# Reshaping a minibinder on a cytosolic iron-sulfur protein assembly target

The surface this binder covers is a run of strands and connecting loops near the start of the target chain, mixing hydrophobic side chains with charged ones. The target is a cytosolic iron-sulfur protein assembly protein from Digenea, possibly just one domain of it, and the binder has 71 residues.

Target sequence: MICVRELQKLRGSNRRLWTLSWNHKGSVLVSGGEDRIIKSWAKCDDESWVNSFSLPEAHKRSIRCITWSPCGNFIASASFDGTVAIWKVFKEASGHEMEALVTLEGHTSEVKCVAWCPSGHLIATCGRDKSVWLWEFDDEEDVQCVSVLQPHSQDVKSVAWHPDGEVSTLGSGFYKL

Starting binder: GRLVVSVDVGGVEYRVEVDDDEENLIVIVEATPDDNDETDEFAFVVNPNDDEITSIDAATNRPFTATIEVD

This is the structural model for those sequences.
Amino acid sequence: MICVRELQKLRGSNRRLWTLSWNHKGSVLVSGGEDRIIKSWAKCDDESWVNSFSLPEAHKRSIRCITWSPCGNFIASASFDGTVAIWKVFKEASGHEMEALVTLEGHTSEVKCVAWCPSGHLIATCGRDKSVWLWEFDDEEDVQCVSVLQPHSQDVKSVAWHPDGEVSTLGSGFYKL
Amino acid sequence: GRLVVSVDVGGVEYRVEVDDDEENLIVIVEATPDDNDETDEFAFVVNPNDDEITSIDAATNRPFTATIEVD
């Protein structure tokens, strides 16, 4: 017999929410949207979910896509301000906090999607400028662009990685929605 | 009125009702498979004004689908 229950409804914004992402452990949920705030939600001892951290003005415009790195130590946020921000996440006694690590600049218009490859060493970003950018995220937490693809079509709305991960990333895993 | 969100994960359907005058709602659902005591957790964003799910994610990497019905 399967038990299904709604645990909670969360209202953290008066503006449209665009995106959410669970960390790999399922212990922290992050959200983003038109209010340009990154919020995290964590489960308390009584099984209730609470807002554990709010980062106001994380971007200058709407946050369109937010996603956890595979290891759970970083978050990437893509914004209509044309940037992608990488945040380092660390645990405190009162919950998780996040700190700006780097801002990825290069897109000339709204960024609509960001995705980590399965190994966490590559990040793909895409948006209204019709480009897909590949960024290398190394073991020293440095990030640099390693490729830009410009398919001749409309806006690139989404990017995803093939499950084969880093070895096959340049030959697989990109598609347009 | 209200919206009914149906999420199918690995052949298990979860249904939750959302009041259509509530905006920008994050809904967390827990499902416990029979006899395993393991739980699955889902979170999805419902923007009722758009009649669609803007974002959905599961704490597991199992494939899933979701639909919205207007009640």

Every structure here is computed, and every change in binding is a prediction rather than a measurement. Each mutant carries two swaps in the binder and is compared with the baseline, the best design so far.

## V27H and N47R

Binder V27, on strand 3, rests against target E6, while N47, on strand 4, grazes target R16 and L17. What happens with histidine and arginine in their places?

The predicted effect is positive, and both swaps enter the baseline. H27 hydrogen-bonds to target E6 and lies against K9, plausibly suiting these charged neighbours better than valine does. R47 leans on target R16 despite their like charges, and binder D50 loses its salt bridge to that residue. Neither swap can claim the gain alone.

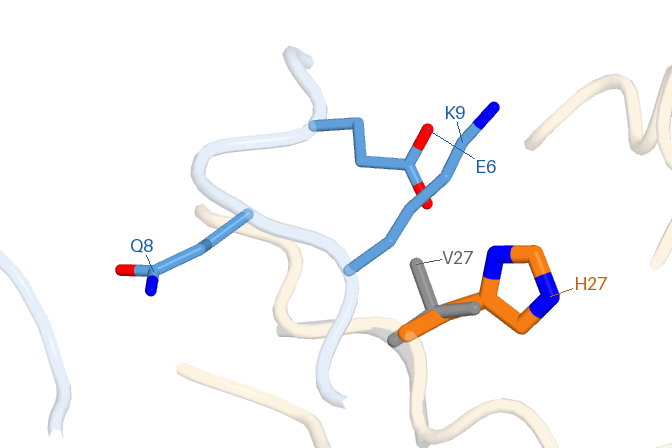
V27H beside target E6, Q8 and K9, with the old side chain gray, the new one orange and the target's residues blue. In every panel, a dashed line is a polar contact in that particular model; the description keeps to bonds found in a majority of the models.

## D19R and L25Q

Binder D19, in a loop, forms a salt bridge with target K9, and L25, on strand 3, lies against target K9 and R11. Can arginine and glutamine take over?

The predicted effect is strongly negative. R19 finds no lasting partner, and Q25 keeps only target R11. Leucine may cover the hydrocarbon stems of those basic side chains better, and R19 adds positive charge near them, but the two costs cannot be separated.

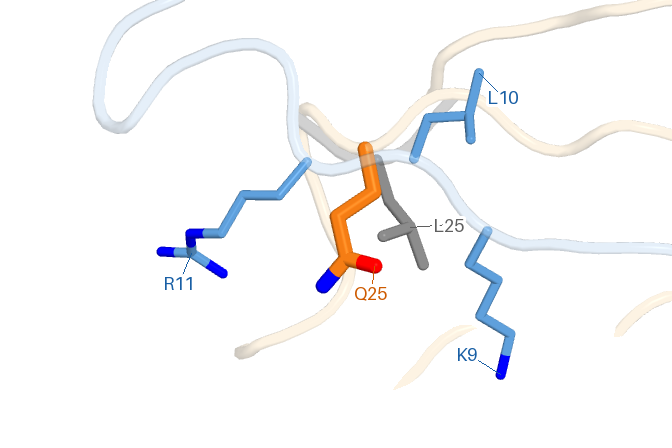
L25Q with target K9, L10 and R11.

## R15L and I26E

Binder R15 only brushes target V4. I26 pairs its backbone with target L10 and nestles among L10, L17, L20 and W41. How do leucine and glutamate fare?

This mutant has a large negative predicted effect, with no reliable placement on the target. Burying a carboxylate among hydrophobic residues is the likeliest problem, though R15L may contribute.

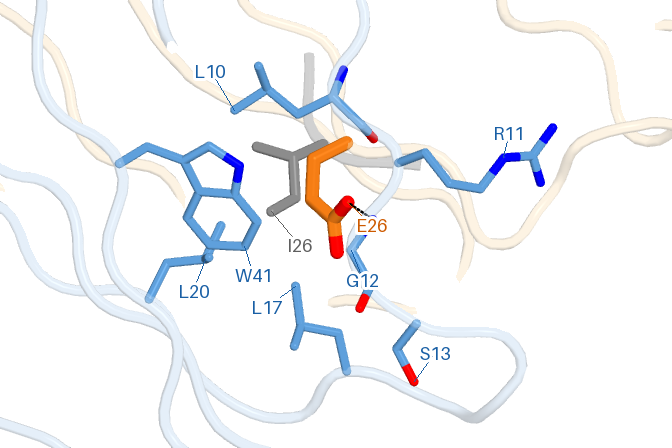
I26E with target L10, R11, G12, S13, L17, L20 and W41.

## E22W and H27R

Binder E22 makes a salt bridge with target R11, and H27 bonds to target E6 while touching K9. What do tryptophan and arginine bring?

The predicted effect is sharply negative, and the bound arrangement becomes uncertain. Tryptophan cannot replace the ion pair, and R27 would bring positive charge near target K9 as well as E6. Either could be responsible.

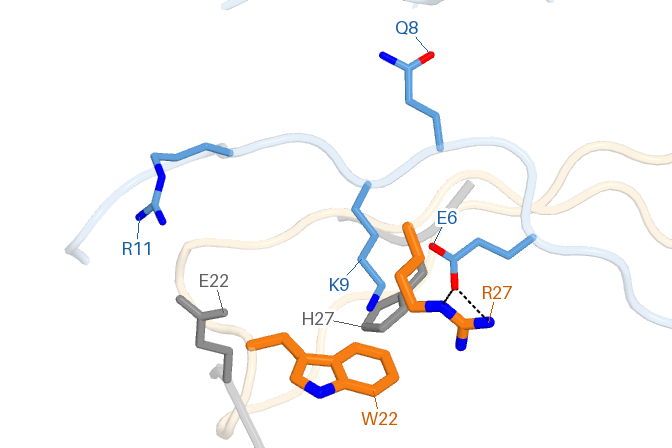
H27R and E22W with target E6, Q8, K9 and R11.

## D19Q and N49K

Binder D19 still pairs with target K9, whereas N49, also in a loop, has no regular partner. What follows from glutamine at 19 and lysine at 49?

The predicted effect is positive, so the baseline takes both. Neither new residue holds a steady contact with the target, leaving the gain unexplained. The D19 salt bridge is evidently dispensable here, so its loss alone is a poor explanation for the D19R and L25Q result.

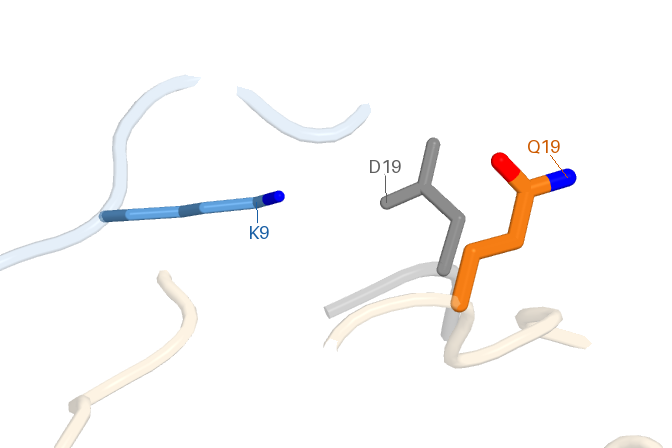
D19Q with target K9.

## D34Y and A43V

Binder D34 hardly reaches target M1, and A43, on strand 4, sits against target W22 and L29. Is there room for tyrosine and valine?

Here the predicted effect is negative. Y34 lies on target M1 and pairs with its backbone, and V43 adds target L20, but binder D57 loses a hydrogen bond to target W22 and binder N24 one to N14. The extra bulk may disturb the fit nearby.

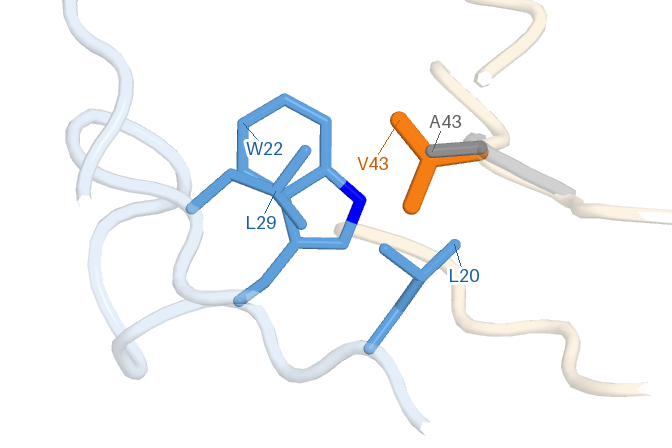
A43V with target L20, W22 and L29.

## I26K and D34F

Binder I26 fills the hydrophobic patch around target L10 and W41, while D34 skims target M1. What about lysine and phenylalanine?

The predicted effect is heavily negative, and no dependable complex emerges. With both charges now tried at 26, the likely lesson is that this patch resists a buried charge, although D34F is not tested alone.

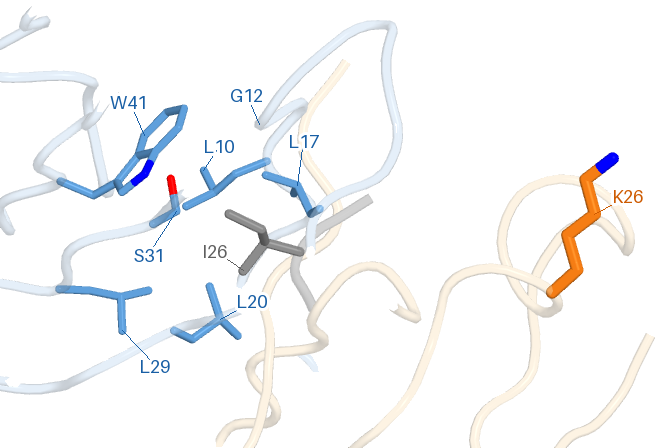
I26K, laid onto the baseline's pose, with target L10, G12, L17, L20, L29, S31 and W41.

## R47Q and S55L

Binder R47 leans on target R16. S55, on strand 5, touches target T19 and L20 and hydrogen-bonds to the L20 backbone. How do glutamine and leucine compare?

They give a strongly negative predicted effect, with no trustworthy binding position. Leucine lacks serine's hydroxyl and may crowd the target strand, while losing R47 could add to the cost.

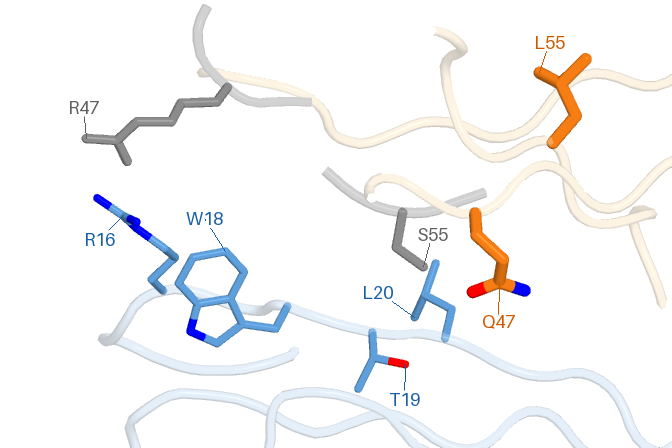
R47Q and S55L, laid onto the baseline's pose, with target R16, W18, T19 and L20.

## D20N and I26L

Binder D20 has no lasting target contact, and I26 sits among target L10, L17, L20 and W41. Do the close relatives asparagine and leucine make a difference?

They do, and the predicted effect is large and negative. L26 keeps the same partners and N20 gains none, but binder I28 leaves target Q8, V45 leaves target L20, and N24 loses its bond to target N14. Isoleucine's branching may position the strand better, though the contacts do not settle the cause.

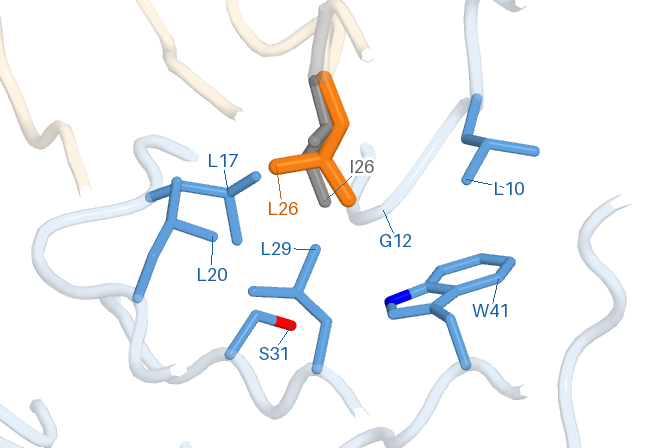
I26L with target L10, G12, L17, L20, L29, S31 and W41.

## F42K and R47G

On strand 4, binder F42 grazes target W22 and R47 rests on target R16. What if they become lysine and glycine?

The predicted effect is steeply negative. K42 still only grazes target W22, and G47 loses R16, so relieving the like-charge pairing brings no net benefit. Glycine may loosen the strand, and F42 may support the binder's own fold.

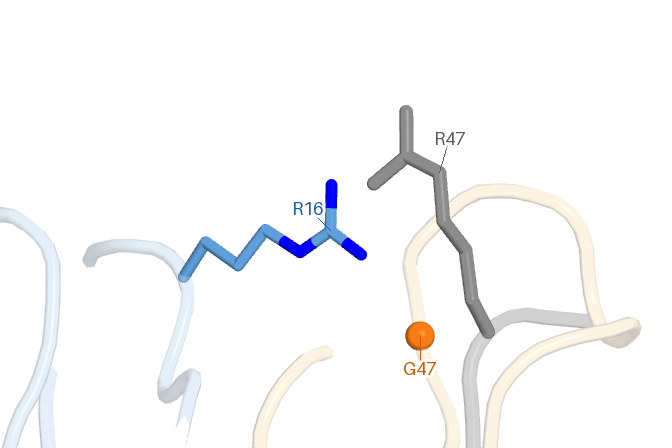
R47G with target R16.

## R15W and S55F

Binder R15 makes glancing contact with target V4, and S55 bonds to the backbone of target L20. How are two aromatic rings received?

A large negative effect is predicted, with no confident docking. Alongside S55L, this suggests that position 55 needs a small hydrogen-bonding residue, although each swap has a companion.

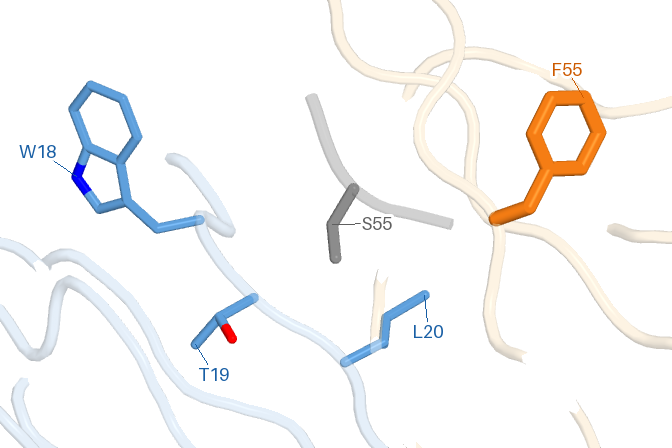
S55F, laid onto the baseline's pose, with target W18, T19 and L20.

## H27L and P33N

Binder H27 bonds to target E6 and touches K9, while loop residue P33 brushes target M1 and I2. What do leucine and asparagine change?

The predicted effect is strongly negative. L27 keeps target K9 but cannot bond to E6. N33 settles against target I2 and its neighbours gain bonds to M1, yet binder T54 leaves target W18. The missing histidine bond is a plausible cause, as is a looser loop without proline.

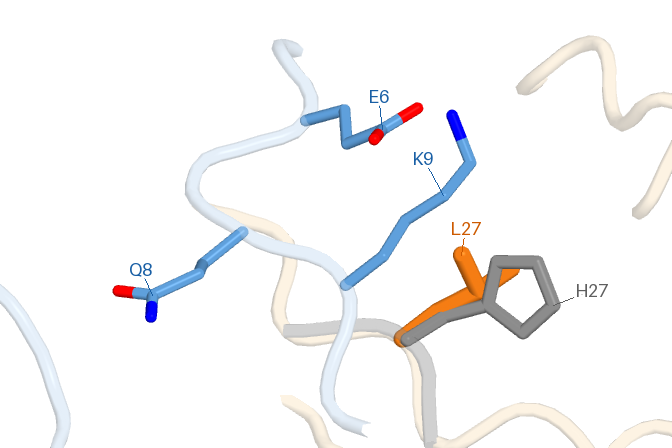
H27L with target E6, Q8 and K9.

## V45I and A58L

Binder V45, on strand 4, meets target L17 and L20, and A58, on strand 5, is just within reach of target W22. What comes of enlarging them to isoleucine and leucine?

The predicted effect is positive, and both swaps join the baseline. I45 adds target T19 to its partners, and binder A43 now reaches target L20, while L58 stays marginal to W22. Fuller hydrophobic packing around 45 is a reasonable explanation, though L58 may help too.

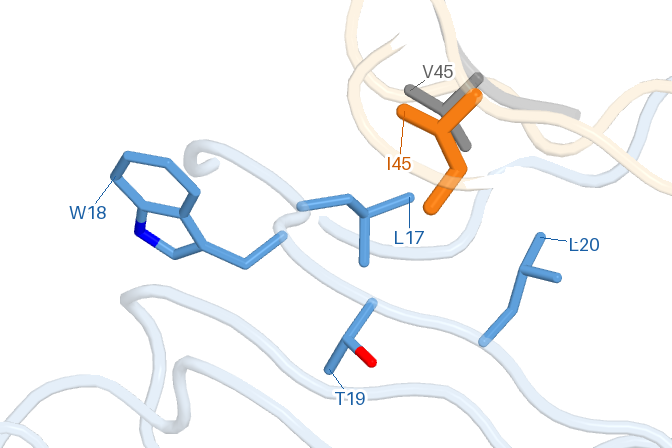
V45I with target L17, W18, T19 and L20.

## F44E and T54W

Binder F44 skims target L20, and T54 rests on target W18. Can these sites take glutamate and tryptophan?

The predicted effect is severely negative, and the binder has no convincing placement. Tryptophan may be too large beside target W18, or replacing F44 with a charge may unsettle the binder's fold.

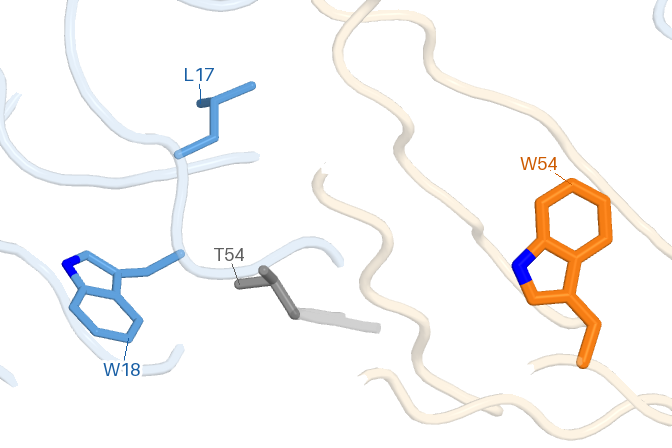
T54W, laid onto the baseline's pose, with target L17 and W18.

## H27V and A59T

Binder H27 bonds to target E6, and loop residue A59 lies on target W22. What happens when valine returns to 27 and threonine enters 59?

This pair has a large negative predicted effect. V27 touches target E6 and K9 without the hydrogen bond, and T59 stays on W22, while binder T54 loses target W18. As with H27L, the lost bond probably matters.

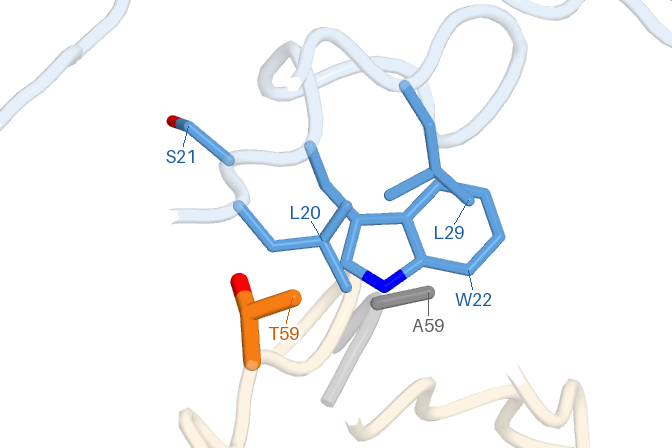
A59T with target L20, S21, W22 and L29, the old binder laid onto the new pose.

## V9I and A59T

Binder V9, on strand 1, has no steady target partner, and A59 touches target W22. How does threonine at 59 fare alongside isoleucine at 9?

The predicted effect is negative, though less so than with H27V. I9 stays off the interface. T59 reaches target L20, S21 and W22 and bonds to the W22 backbone, but binder A43 loses target L20 and V29 loses target E6. Threonine may displace better packing, and the milder loss hints that H27V carries its own cost.

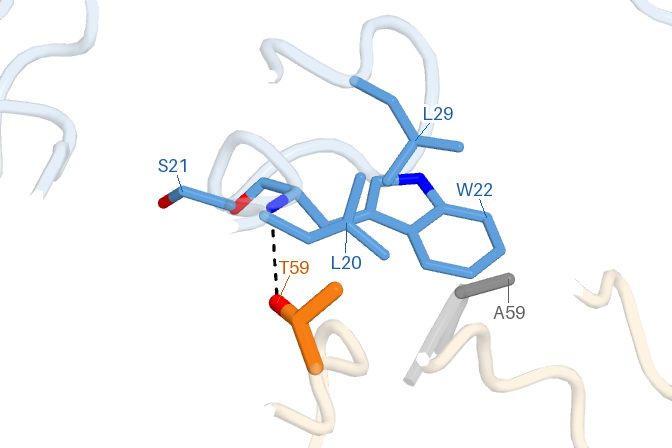
A59T beside target L20, S21, W22 and L29, with the old binder laid onto the new pose.

## What this target wants

The best design carries V27H, N47R, D19Q, N49K, V45I and A58L. Its predicted binding is far better than the starting design's, and its interface is modelled with confidence.

Final binder: GRLVVSVDVGGVEYRVEVQDDEENLIHIVEATPDDNDETDEFAFIVRPKDDEITSIDLATNRPFTATIEVD

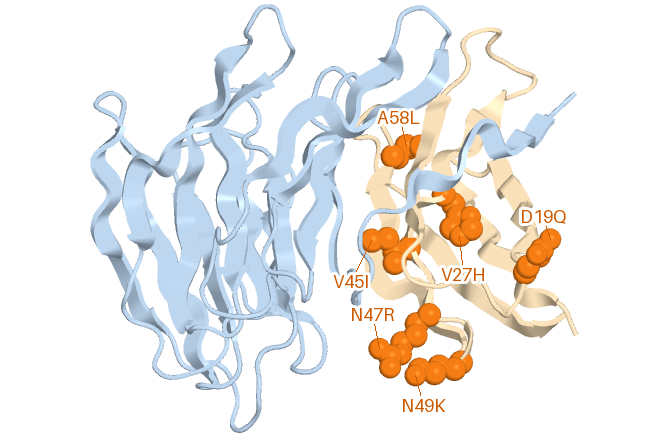
The whole final complex, with the target pale blue, the binder pale orange and the side chains that differ from the start as orange spheres.

The predictions favor a binder whose strand 3 pairs along the target's backbone through I26, I28, E30 and T32, with E30 also forming a salt bridge to target R5. They favor isoleucine at 26 against target L10, L17, L20 and W41, histidine at 27 to bond with target E6, and leucine at 25 beside target R11.

Along target L17 to W22, they favor isoleucine at binder position 45, small side chains at 43, 54 and 59, and serine at 55, with binder D57 hydrogen-bonding to target W22. Binder R47 is accepted beside target R16, which binder E52 also meets in a salt bridge.

Since the swaps come in pairs, the cautions are inferences: avoid charge or even leucine at 26, bulk at 54 and 55, and replacing H27, F42 or F44. Additional contacts do not by themselves improve predicted binding.